The target is a DUF4258 domain-containing protein: MKKEIIYTTHLQLRIKLRDIPYKLPQKICEEAEERYFDSKTNYSVAVDNIYYKGKIREMVVVYQETIDKIEIVTIHPLKIDEKLSKIKNRRWIKK

The starting antibody Fv, numbered sequentially along each chain: VH: QVQLVQSGAEVKKPGASVKVSCKASGYNFLGYYMHWVRQAPGQGLEWMGRIKIYNGYTKYAPRLQDRVTMTRDTSTSTVYMELSSLRSEDTAVYYCARITSIITDIIDPSAYWGQGTTVTVSS VL: DVVMTQSPLSLPVTLGQPASISCKSSQSLLRFSGETYLNWFQQRPGQSPRRLIYKVSNRDSGVPDRFSGSGSGTDFTLKISRVEAEDVGVYYCMQQRLYTATFGQGTRLEIK

Here is the predicted structure of the unmutated complex.
């Protein structure tokens, strides 16, 4: 079953602001192997590596999945120690 | 220029293990997957699995997942494939291959293959 | 697991004539992004494989324009518009729909 992918207004602003290729959030959401559930927001989190402005970066895609849709909410670079911190405080729960 | 240089030929007995290395150069090692593909004499290509270099995450062909281990050493830009409990049907040429990036179409999509490593399993 | 089926398995061709190789997958290769990760490889006698086509129809660098790929969903085709002697070898399709990959059985192209 193929789900419809939707970009929120917030994501579209983030794409422009960060000069991110339009297809990148969808590609990460589809292909990332590293996934978490965010217990504070109830969103899903995908983490993947990207080639961005000449560097390999870890990027975070935040999304919500229902029966027929995947809504991608935002994309941002993973901050130093962010992953470890959120796992340690049980905010990000490995899926 | 991109190069994938594999370790030399191996002769093994049934029940042994083999570890083949693949040293990469000429590109950003962390930005790609490394695939392992084997080819038995006179046969087609069989995908064995791949490793995401950046974080070491692996996926293996279901037929091999109990016997194959792939690792990488980012300090030496080298990937390893270890196959255990060898059988005569494991006799093949083993290739490492850079086929896909971990990222968007912005990165160089070119594919490169190692020269192959012949592993012979005989009693 | 996605099964890739090639036809024909053996393809004798007269020099200068066209050749066509079919590859069918057991399930759709279309991704959410609209991308279809179907590759074609050539293996000349005694050599490592070489990629010809990626994402259905894109030629790799240095691949002659007599090679073209097409298809969608589950049905894919590699065409050689005019076969040359250097084209002798075995041709494989490969899919990587998600985290894994599989090859077709191969098509042996020979000059008759």
């Amino acid at each position: 079953m193929k789900k419809e992918i939707i970009y929120t207004t917030h994501l579209q602003l983030r794409i422009k602001l960060r000069d991110i290729p339009y297809k990148l959030p969808q590609k990460i959401c589809e292909e990332a192997e590293e996934r978490y559930f965010d217990s504070k927001t109830n969103y899903s989190v995908a983490v993947d590596n990207i080639y961005y402005k000449g560097k390999i970066r870890e990027m975070v895609v935040v999304y919500q999945e229902t029966i027929d849709k995947i809504e991608i909410v935002t994309i941002h670079p993973l901050k130093i120690d962010e992953k470890l911190s959120k796992i340690k405080n049980r905010r990000w729960i490995k899926k | 220029q991109v190069q994938l240089v594999q370790s030399g030929a191996e002769v093994k007995k049934p029940g042994a293990s083999v570890k083949v290395s693949c040293k990469a150069s000429g590109y950003n090692f962390l930005g790609y997957y490394m695939h392992w593909v084997r080819q038995a004499p006179g046969q087609g290509l069989e995908w064995m699995g791949r490793i995401k270099i950046y974080n070491g995450y692996t996926k293996y062909a279901p037929r091999l997942q109990d016997r194959v281990t792939m690792t990488r050493d980012t300090s030496t830009s080298t990937v390893y494939m270890e196959l255990s409990s060898l059988r005569s049907e494991d006799t093949a040429v083993y290739y490492c291959a850079r086929i896909t990036s971990i990222i968007t179409d912005i990165i160089d999509p070119s594919a490169y293959w190692g020269q192959g490593t012949t592993v012979t399993v005989s009693s | 697991d996605v099964v890739m089926t090639q036809s024909p398995l053996s393809l004798p061709v007269t020099l200068g004539q066209p050749a066509s190789i079919s590859c069918k997958s057991s399930q759709s290769l279309l991704r959410f992004s609209g991308e279809t990760y179907l590759n074609w490889f050539q293996q000349r006698p005694g050599q490592s494989p070489r990629r010809l086509i990626y994402k259905v129809s894109n030629r790799d660098s240095g691949v002659p324009d007599r090679f073209s790929g097409s298809g969608s969903g589950t049905d894919f085709t590699l065409k050689i518009s005019r076969v040359e002697a250097e084209d002798v070898g075995v041709y494989y399709c490969m899919q990587q729909r998600l985290y894994t990959a599989t090859f077709g059985q191969g098509t042996r192209l020979e000059i008759k």

All structures and binding changes described here are computed predictions, not laboratory observations.

## Step 1: H:Arg50 and L:Arg31

This step puts alanine in place of H:Arg50 and isoleucine in place of L:Arg31 (H: and L: mark the heavy and light chains; target residues have no prefix). The arginines form salt bridges with Glu33 and Glu31, respectively. With these replacements, affinity will probably decrease sharply, so the starting design remains the reference, the best design so far. The variant cannot be placed reliably on the target. Lost charge pairing may contribute, but neither replacement is tested alone.

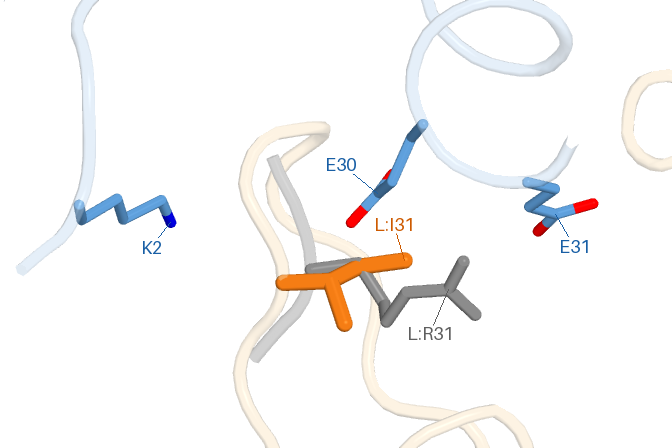
Isoleucine (orange) in place of L:Arg31 (gray), overlaid on the earlier pose, with target residues Lys2, Glu30 and Glu31 in blue. Only one of the repeated predictions is pictured each time, with dashes for its possible hydrogen bonds; the discussion ignores those that don't recur across predictions.

## Step 2: L:Arg31

Methionine goes in place of L:Arg31, the partner of Glu31. With it present, predicted binding rises, and this variant becomes the reference. Methionine lies against Glu30, while H:Ile103 trades Asn49 for Lys27, Ile28 and Asp48. A flexible, uncharged side chain may let the loops settle better against the target's helix.

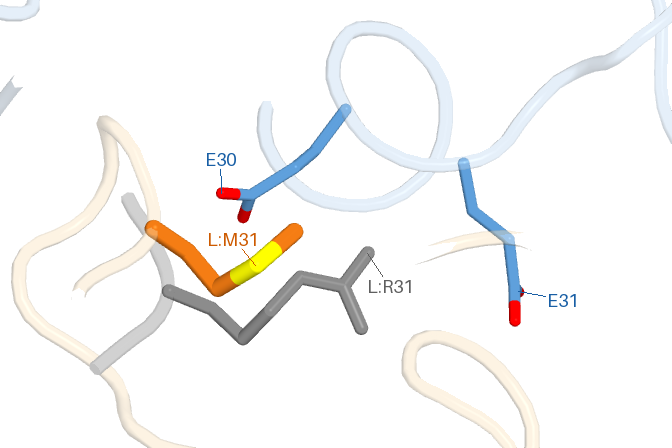
Methionine in place of L:Arg31, beside Glu30 and Glu31.

## Step 3: H:Lys52

Next comes alanine in place of H:Lys52, which forms a salt bridge with Asp48 and a hydrogen bond with Asn49. This binder is predicted to bind far more weakly than the reference. No dependable pose emerges, probably because a methyl group can supply neither interaction.

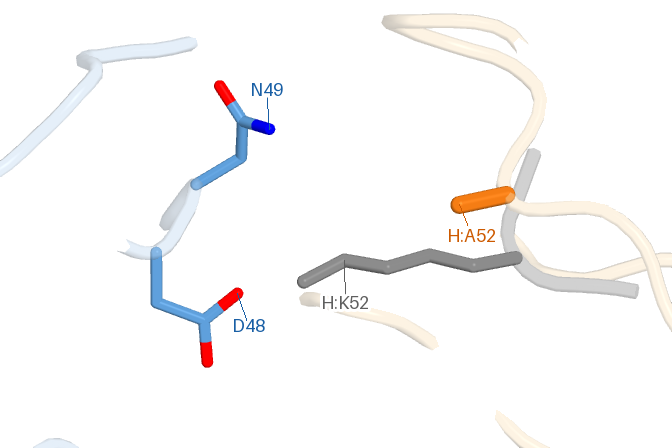
Alanine in place of H:Lys52, with Asp48 and Asn49.

## Step 4: H:Tyr54

H:Tyr54 rests against Asn49, Ile56 and Glu58 and hydrogen-bonds to the last. The binder is modified with glutamine in its place, and its computed affinity falls steeply. The pose becomes uncertain, suggesting that a flexible amide cannot stand in for the broad ring.

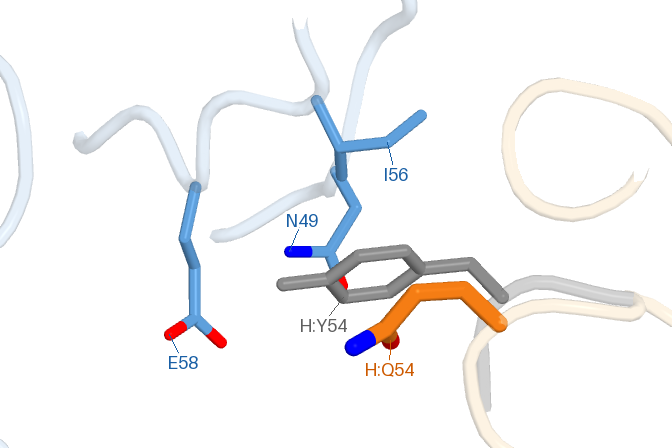
Glutamine in place of H:Tyr54, with Asn49, Ile56 and Glu58.

## Step 5: H:Ile103 and L:Phe32

Tyrosine goes in place of H:Ile103, and asparagine in place of L:Phe32. The isoleucine sits among Lys27, Ile28, Glu31, Asp48 and Ile50; the phenylalanine touches Lys3, Ile5, Cys29, Glu30 and Ile70. If both replacements are applied, binding is expected to go down. Tyrosine keeps only Ile50, and asparagine shifts toward Lys2 and Gln26, losing the backbone bond to Lys3. Poorer nonpolar contact at either site could be responsible.

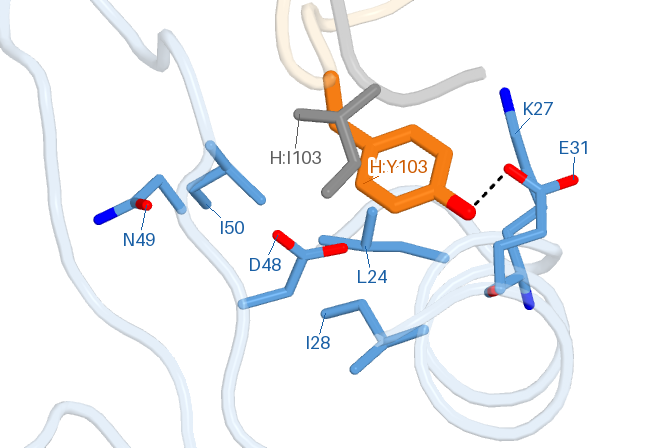
Tyrosine in place of H:Ile103, with the old binder overlaid on the new pose near Ile28, Asp48 and Ile50.

## Step 6: L:Ser33 and L:Tyr99

This step tries threonine in place of L:Ser33, which hydrogen-bonds to Glu30, and histidine in place of L:Tyr99, which contacts Glu31, Ala32 and Glu33. Given this pair, affinity will probably increase, and both enter the reference. Threonine keeps a bond to Glu30 and also touches Ile5 and Gln26; histidine retains Glu31 and Glu33. The added methyl group may fill spare room, though either replacement could account for the gain.

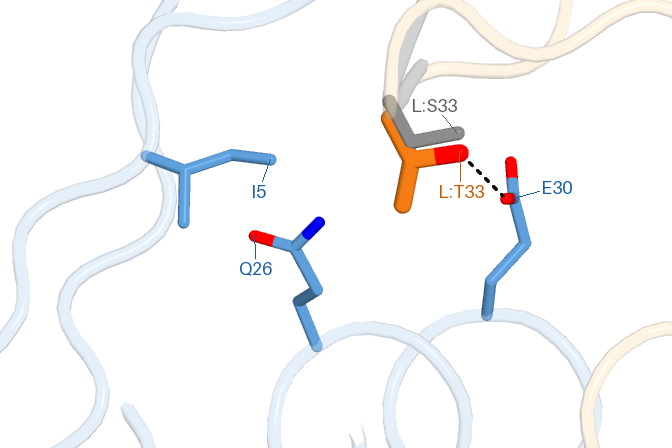
Threonine in place of L:Ser33, with Ile5, Gln26 and Glu30.

## Step 7: H:Leu30 and H:Ile103

Glutamine goes in place of H:Leu30, which touches Ile56, and arginine in place of H:Ile103, lodged by Ile28 and Ile50. With both present, modelled binding falls a long way. The pose shifts: arginine lies against Tyr51, glutamine only grazes Ile56, and H:Ile102 loses Lys27. Both sites plausibly prefer nonpolar side chains.

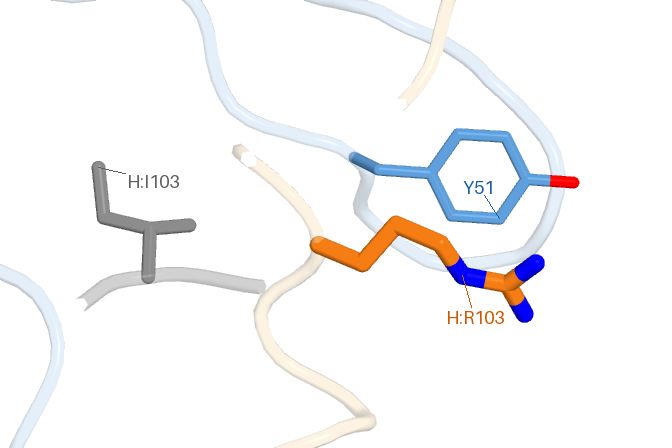
Arginine in place of H:Ile103 near Tyr51, with the old binder overlaid on the new pose.

## Step 8: H:Ile102 and H:Ile106

Here leucine stands in place of both H:Ile102, which touches Lys27, Glu30 and Glu31, and H:Ile106, which touches Pro21, Leu24 and Lys27. This binder is predicted to bind more strongly than the reference and succeeds it. H:Leu102 keeps the same partners, H:Leu106 exchanges Pro21 for Lys23, and H:Ile103 gains Leu24. Moving the side-chain branch outward at one or both positions may fit CDR-H3 more closely to the helix.

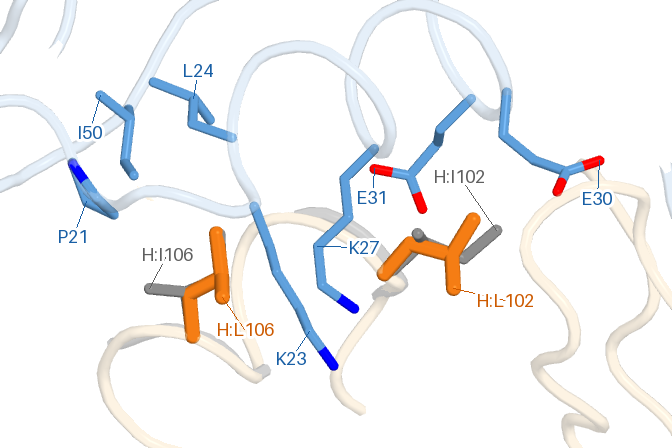
Leucines in place of H:Ile102 and H:Ile106, with Pro21, Lys23, Leu24, Lys27, Glu30 and Glu31.

## Step 9: H:Tyr33 and H:Tyr54

H:Tyr33 only brushes Glu31 and Glu33, while H:Tyr54 covers Asn49, Ile56 and Glu58. The binder receives arginine in place of each, and its predicted affinity falls. Yet H:Arg33 forms salt bridges with Glu31 and Asp48, and H:Arg54 with Glu58. These may not repay the cost of stripping water from the charges, and H:Lys52 also loses its bond to Asn49.

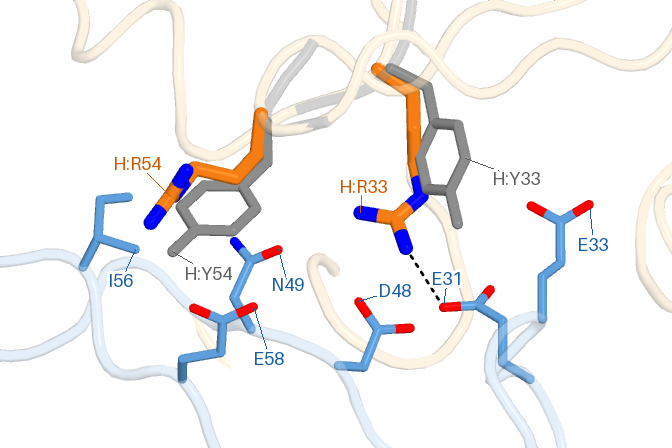
Arginines in place of H:Tyr33 and H:Tyr54, with Glu31, Asp48 and Glu58.

## Step 10: H:Tyr54

Phenylalanine in place of H:Tyr54 removes the hydroxyl that bonds to Glu58. If this is applied, modelled binding stays about flat, and the reference keeps tyrosine. The ring still covers Asn49, Ile56 and Glu58, so it seems to matter more than the hydrogen bond.

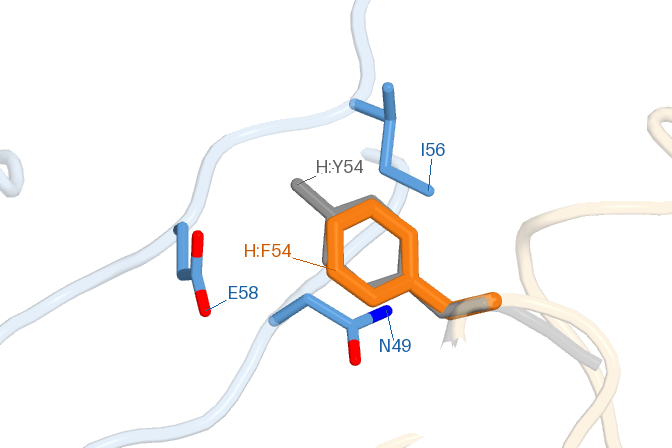
Phenylalanine in place of H:Tyr54, with Asn49, Ile56 and Glu58.

## Step 11: H:Tyr54 and L:Phe32

Valine goes in place of H:Tyr54 on that same patch, and alanine in place of L:Phe32, which meets Lys3, Cys29, Glu30 and Ile70. In that event, affinity will probably decrease greatly. Valine no longer reaches Glu58, and alanine keeps only backbone hydrogen bonds. The smaller side chains likely leave gaps, though their shares of the loss cannot be separated.

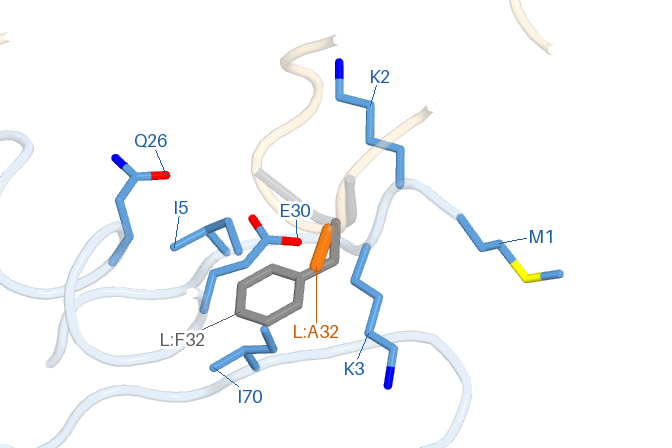
Alanine in place of L:Phe32, with Lys3, Glu30 and Ile70.

## Step 12: L:Met31

This step puts tyrosine in place of L:Met31, which leans on Glu30. With tyrosine there, predicted binding falls. The ring also touches Glu30, while H:Tyr57 loses Glu33; these contacts do not clearly explain the decline.

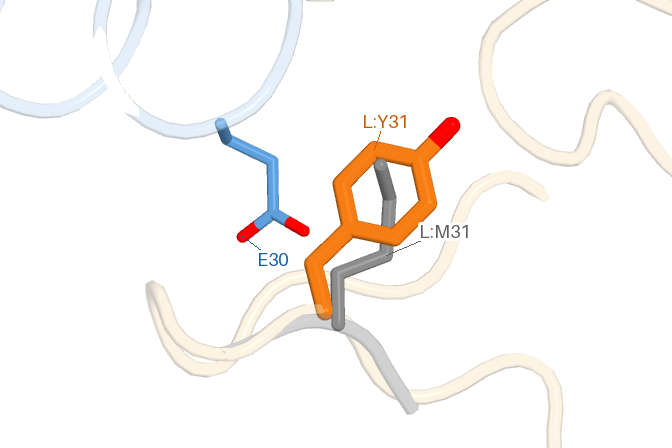
Tyrosine in place of L:Met31, beside Glu30.

## Step 13: H:Leu106 and L:Met31

Next come isoleucine in place of H:Leu106, which touches Lys23, Leu24 and Lys27, and tryptophan in place of L:Met31, beside Glu30. This binder is expected to bind much more weakly than the reference. Isoleucine swaps Lys23 for Pro21, tryptophan keeps Glu30, and H:Tyr54 loses its bond to Glu58. Steps 8 and 12 suggest that both replacements could contribute, but the contacts leave the size of the loss unexplained.

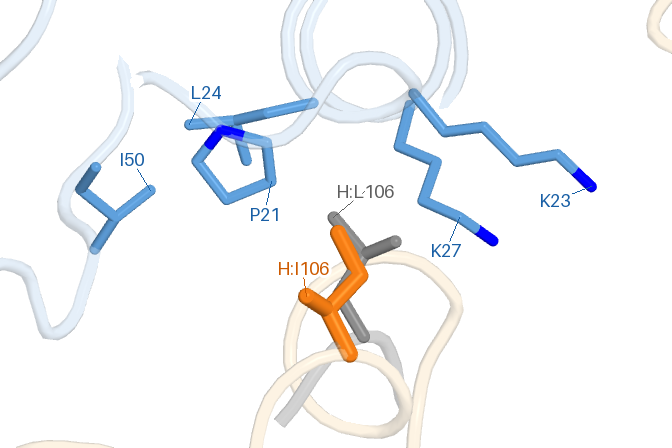
Isoleucine in place of H:Leu106, with Pro21, Lys23, Leu24 and Lys27.

## Step 14: H:Ile103

H:Ile103 now nestles among Leu24, Lys27, Ile28, Glu31, Asp48 and Ile50. The binder is given leucine in its place, and its computed affinity drops. Leucine keeps the backbone bond to Glu31 but no longer presses against that residue or Lys27. Since the two side chains are isomers, the site appears sensitive to shape.

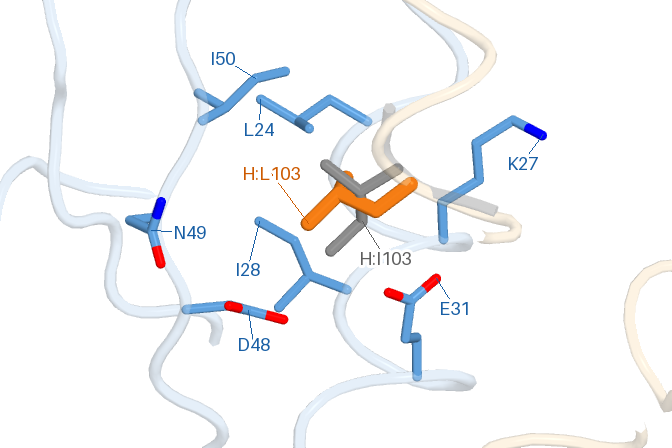
Leucine in place of H:Ile103, with Lys27, Ile28, Glu31 and Ile50.

## Step 15: H:Ile103 and L:Thr33

Leucine again goes in place of H:Ile103 in that pocket, now with serine in place of L:Thr33, which touches Ile5, Gln26 and Glu30. If both are applied, binding is predicted to go down. Leucine loses close contact with Lys27, Glu31 and Asp48, and serine retains only hydrogen bonds to Glu30. A looser fit is the likely cause, though serine's part is not isolated.

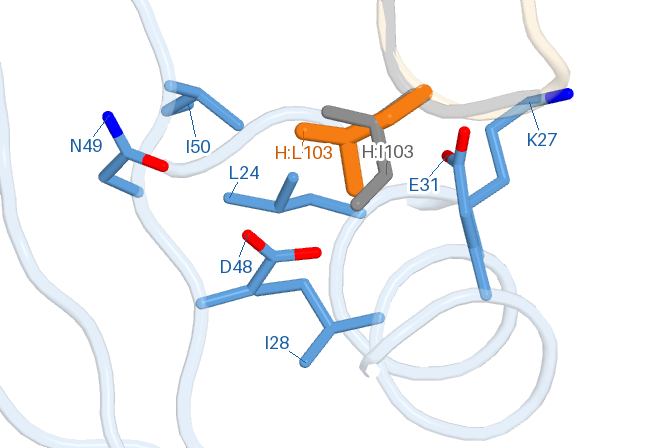
Leucine in place of H:Ile103, with Leu24, Lys27, Glu31 and Asp48.

## Step 16: H:Leu102 and L:Met31

This step tries arginine in place of H:Leu102, whose backbone bonds to Lys27 and Glu31, and tyrosine in place of L:Met31. Both old residues touch Glu30. With this pair, affinity will probably decrease sharply. Arginine finds no lasting partner, tyrosine stays by Glu30, and H:Tyr54 loses Glu58. Tyrosine is already unfavorable alone, and losing leucine's hold on the helix likely adds to the cost.

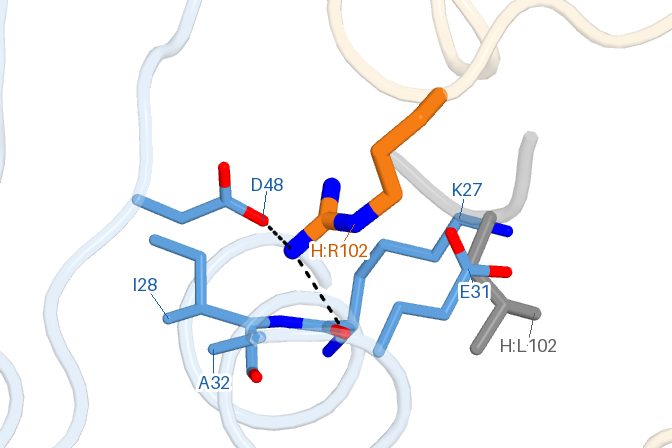
Arginine in place of H:Leu102, with the old binder overlaid on the new pose near Lys27, Glu31 and Asp48.

## Step 17: H:Leu102 and L:Phe32

Glutamine goes in place of H:Leu102, beside Lys27, Glu30 and Glu31, and arginine in place of L:Phe32, beside Lys3, Cys29, Glu30 and Ile70. With both present, predicted binding falls steeply. Glutamine makes no stable contact, while arginine gains a salt bridge to Glu65 but leaves Lys3, Cys29 and Ile70. The new charge pair apparently cannot offset the lost nonpolar contacts and backbone bonds.

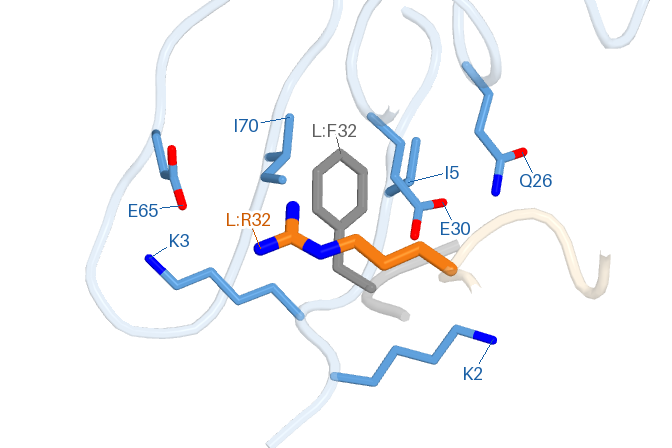
Arginine in place of L:Phe32, with Lys3, Glu30, Glu65 and Ile70.

## What the predictions favor

The best design overall is the reference from step 8: VH: QVQLVQSGAEVKKPGASVKVSCKASGYNFLGYYMHWVRQAPGQGLEWMGRIKIYNGYTKYAPRLQDRVTMTRDTSTSTVYMELSSLRSEDTAVYYCARITSLITDLIDPSAYWGQGTTVTVSS VL: DVVMTQSPLSLPVTLGQPASISCKSSQSLLMFTGETYLNWFQQRPGQSPRRLIYKVSNRDSGVPDRFSGSGSGTDFTLKISRVEAEDVGVYYCMQQRLHTATFGQGTRLEIK

It carries L:Met31, L:Thr33, L:His99, H:Leu102 and H:Leu106, and is predicted to bind far more strongly than the start.

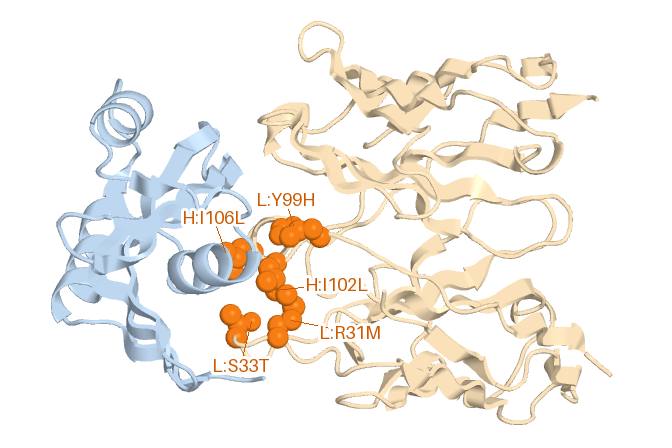
The final complex, with the target pale blue, the binder pale orange and the side chains that differ from the start as orange spheres.

Although the target surface is rich in charges, the predictions favor closely fitting nonpolar side chains along its helix: isoleucine at H:103 and, tested as a pair, leucines at H:102 and H:106. In the light chain they favor methionine over arginine or an aromatic ring at L:31, phenylalanine at L:32, and L:Thr33 together with L:His99.

Against the target's strands, they favor lysine at H:52 to pair with Asp48, and tyrosine or phenylalanine at H:54. The salt bridge from H:Arg50 to Glu33 is probably worth keeping too. They disfavor shrinking the rings at H:54 and L:32, putting polar or charged side chains at H:102 and H:103, and giving up a snug fit for extra salt bridges.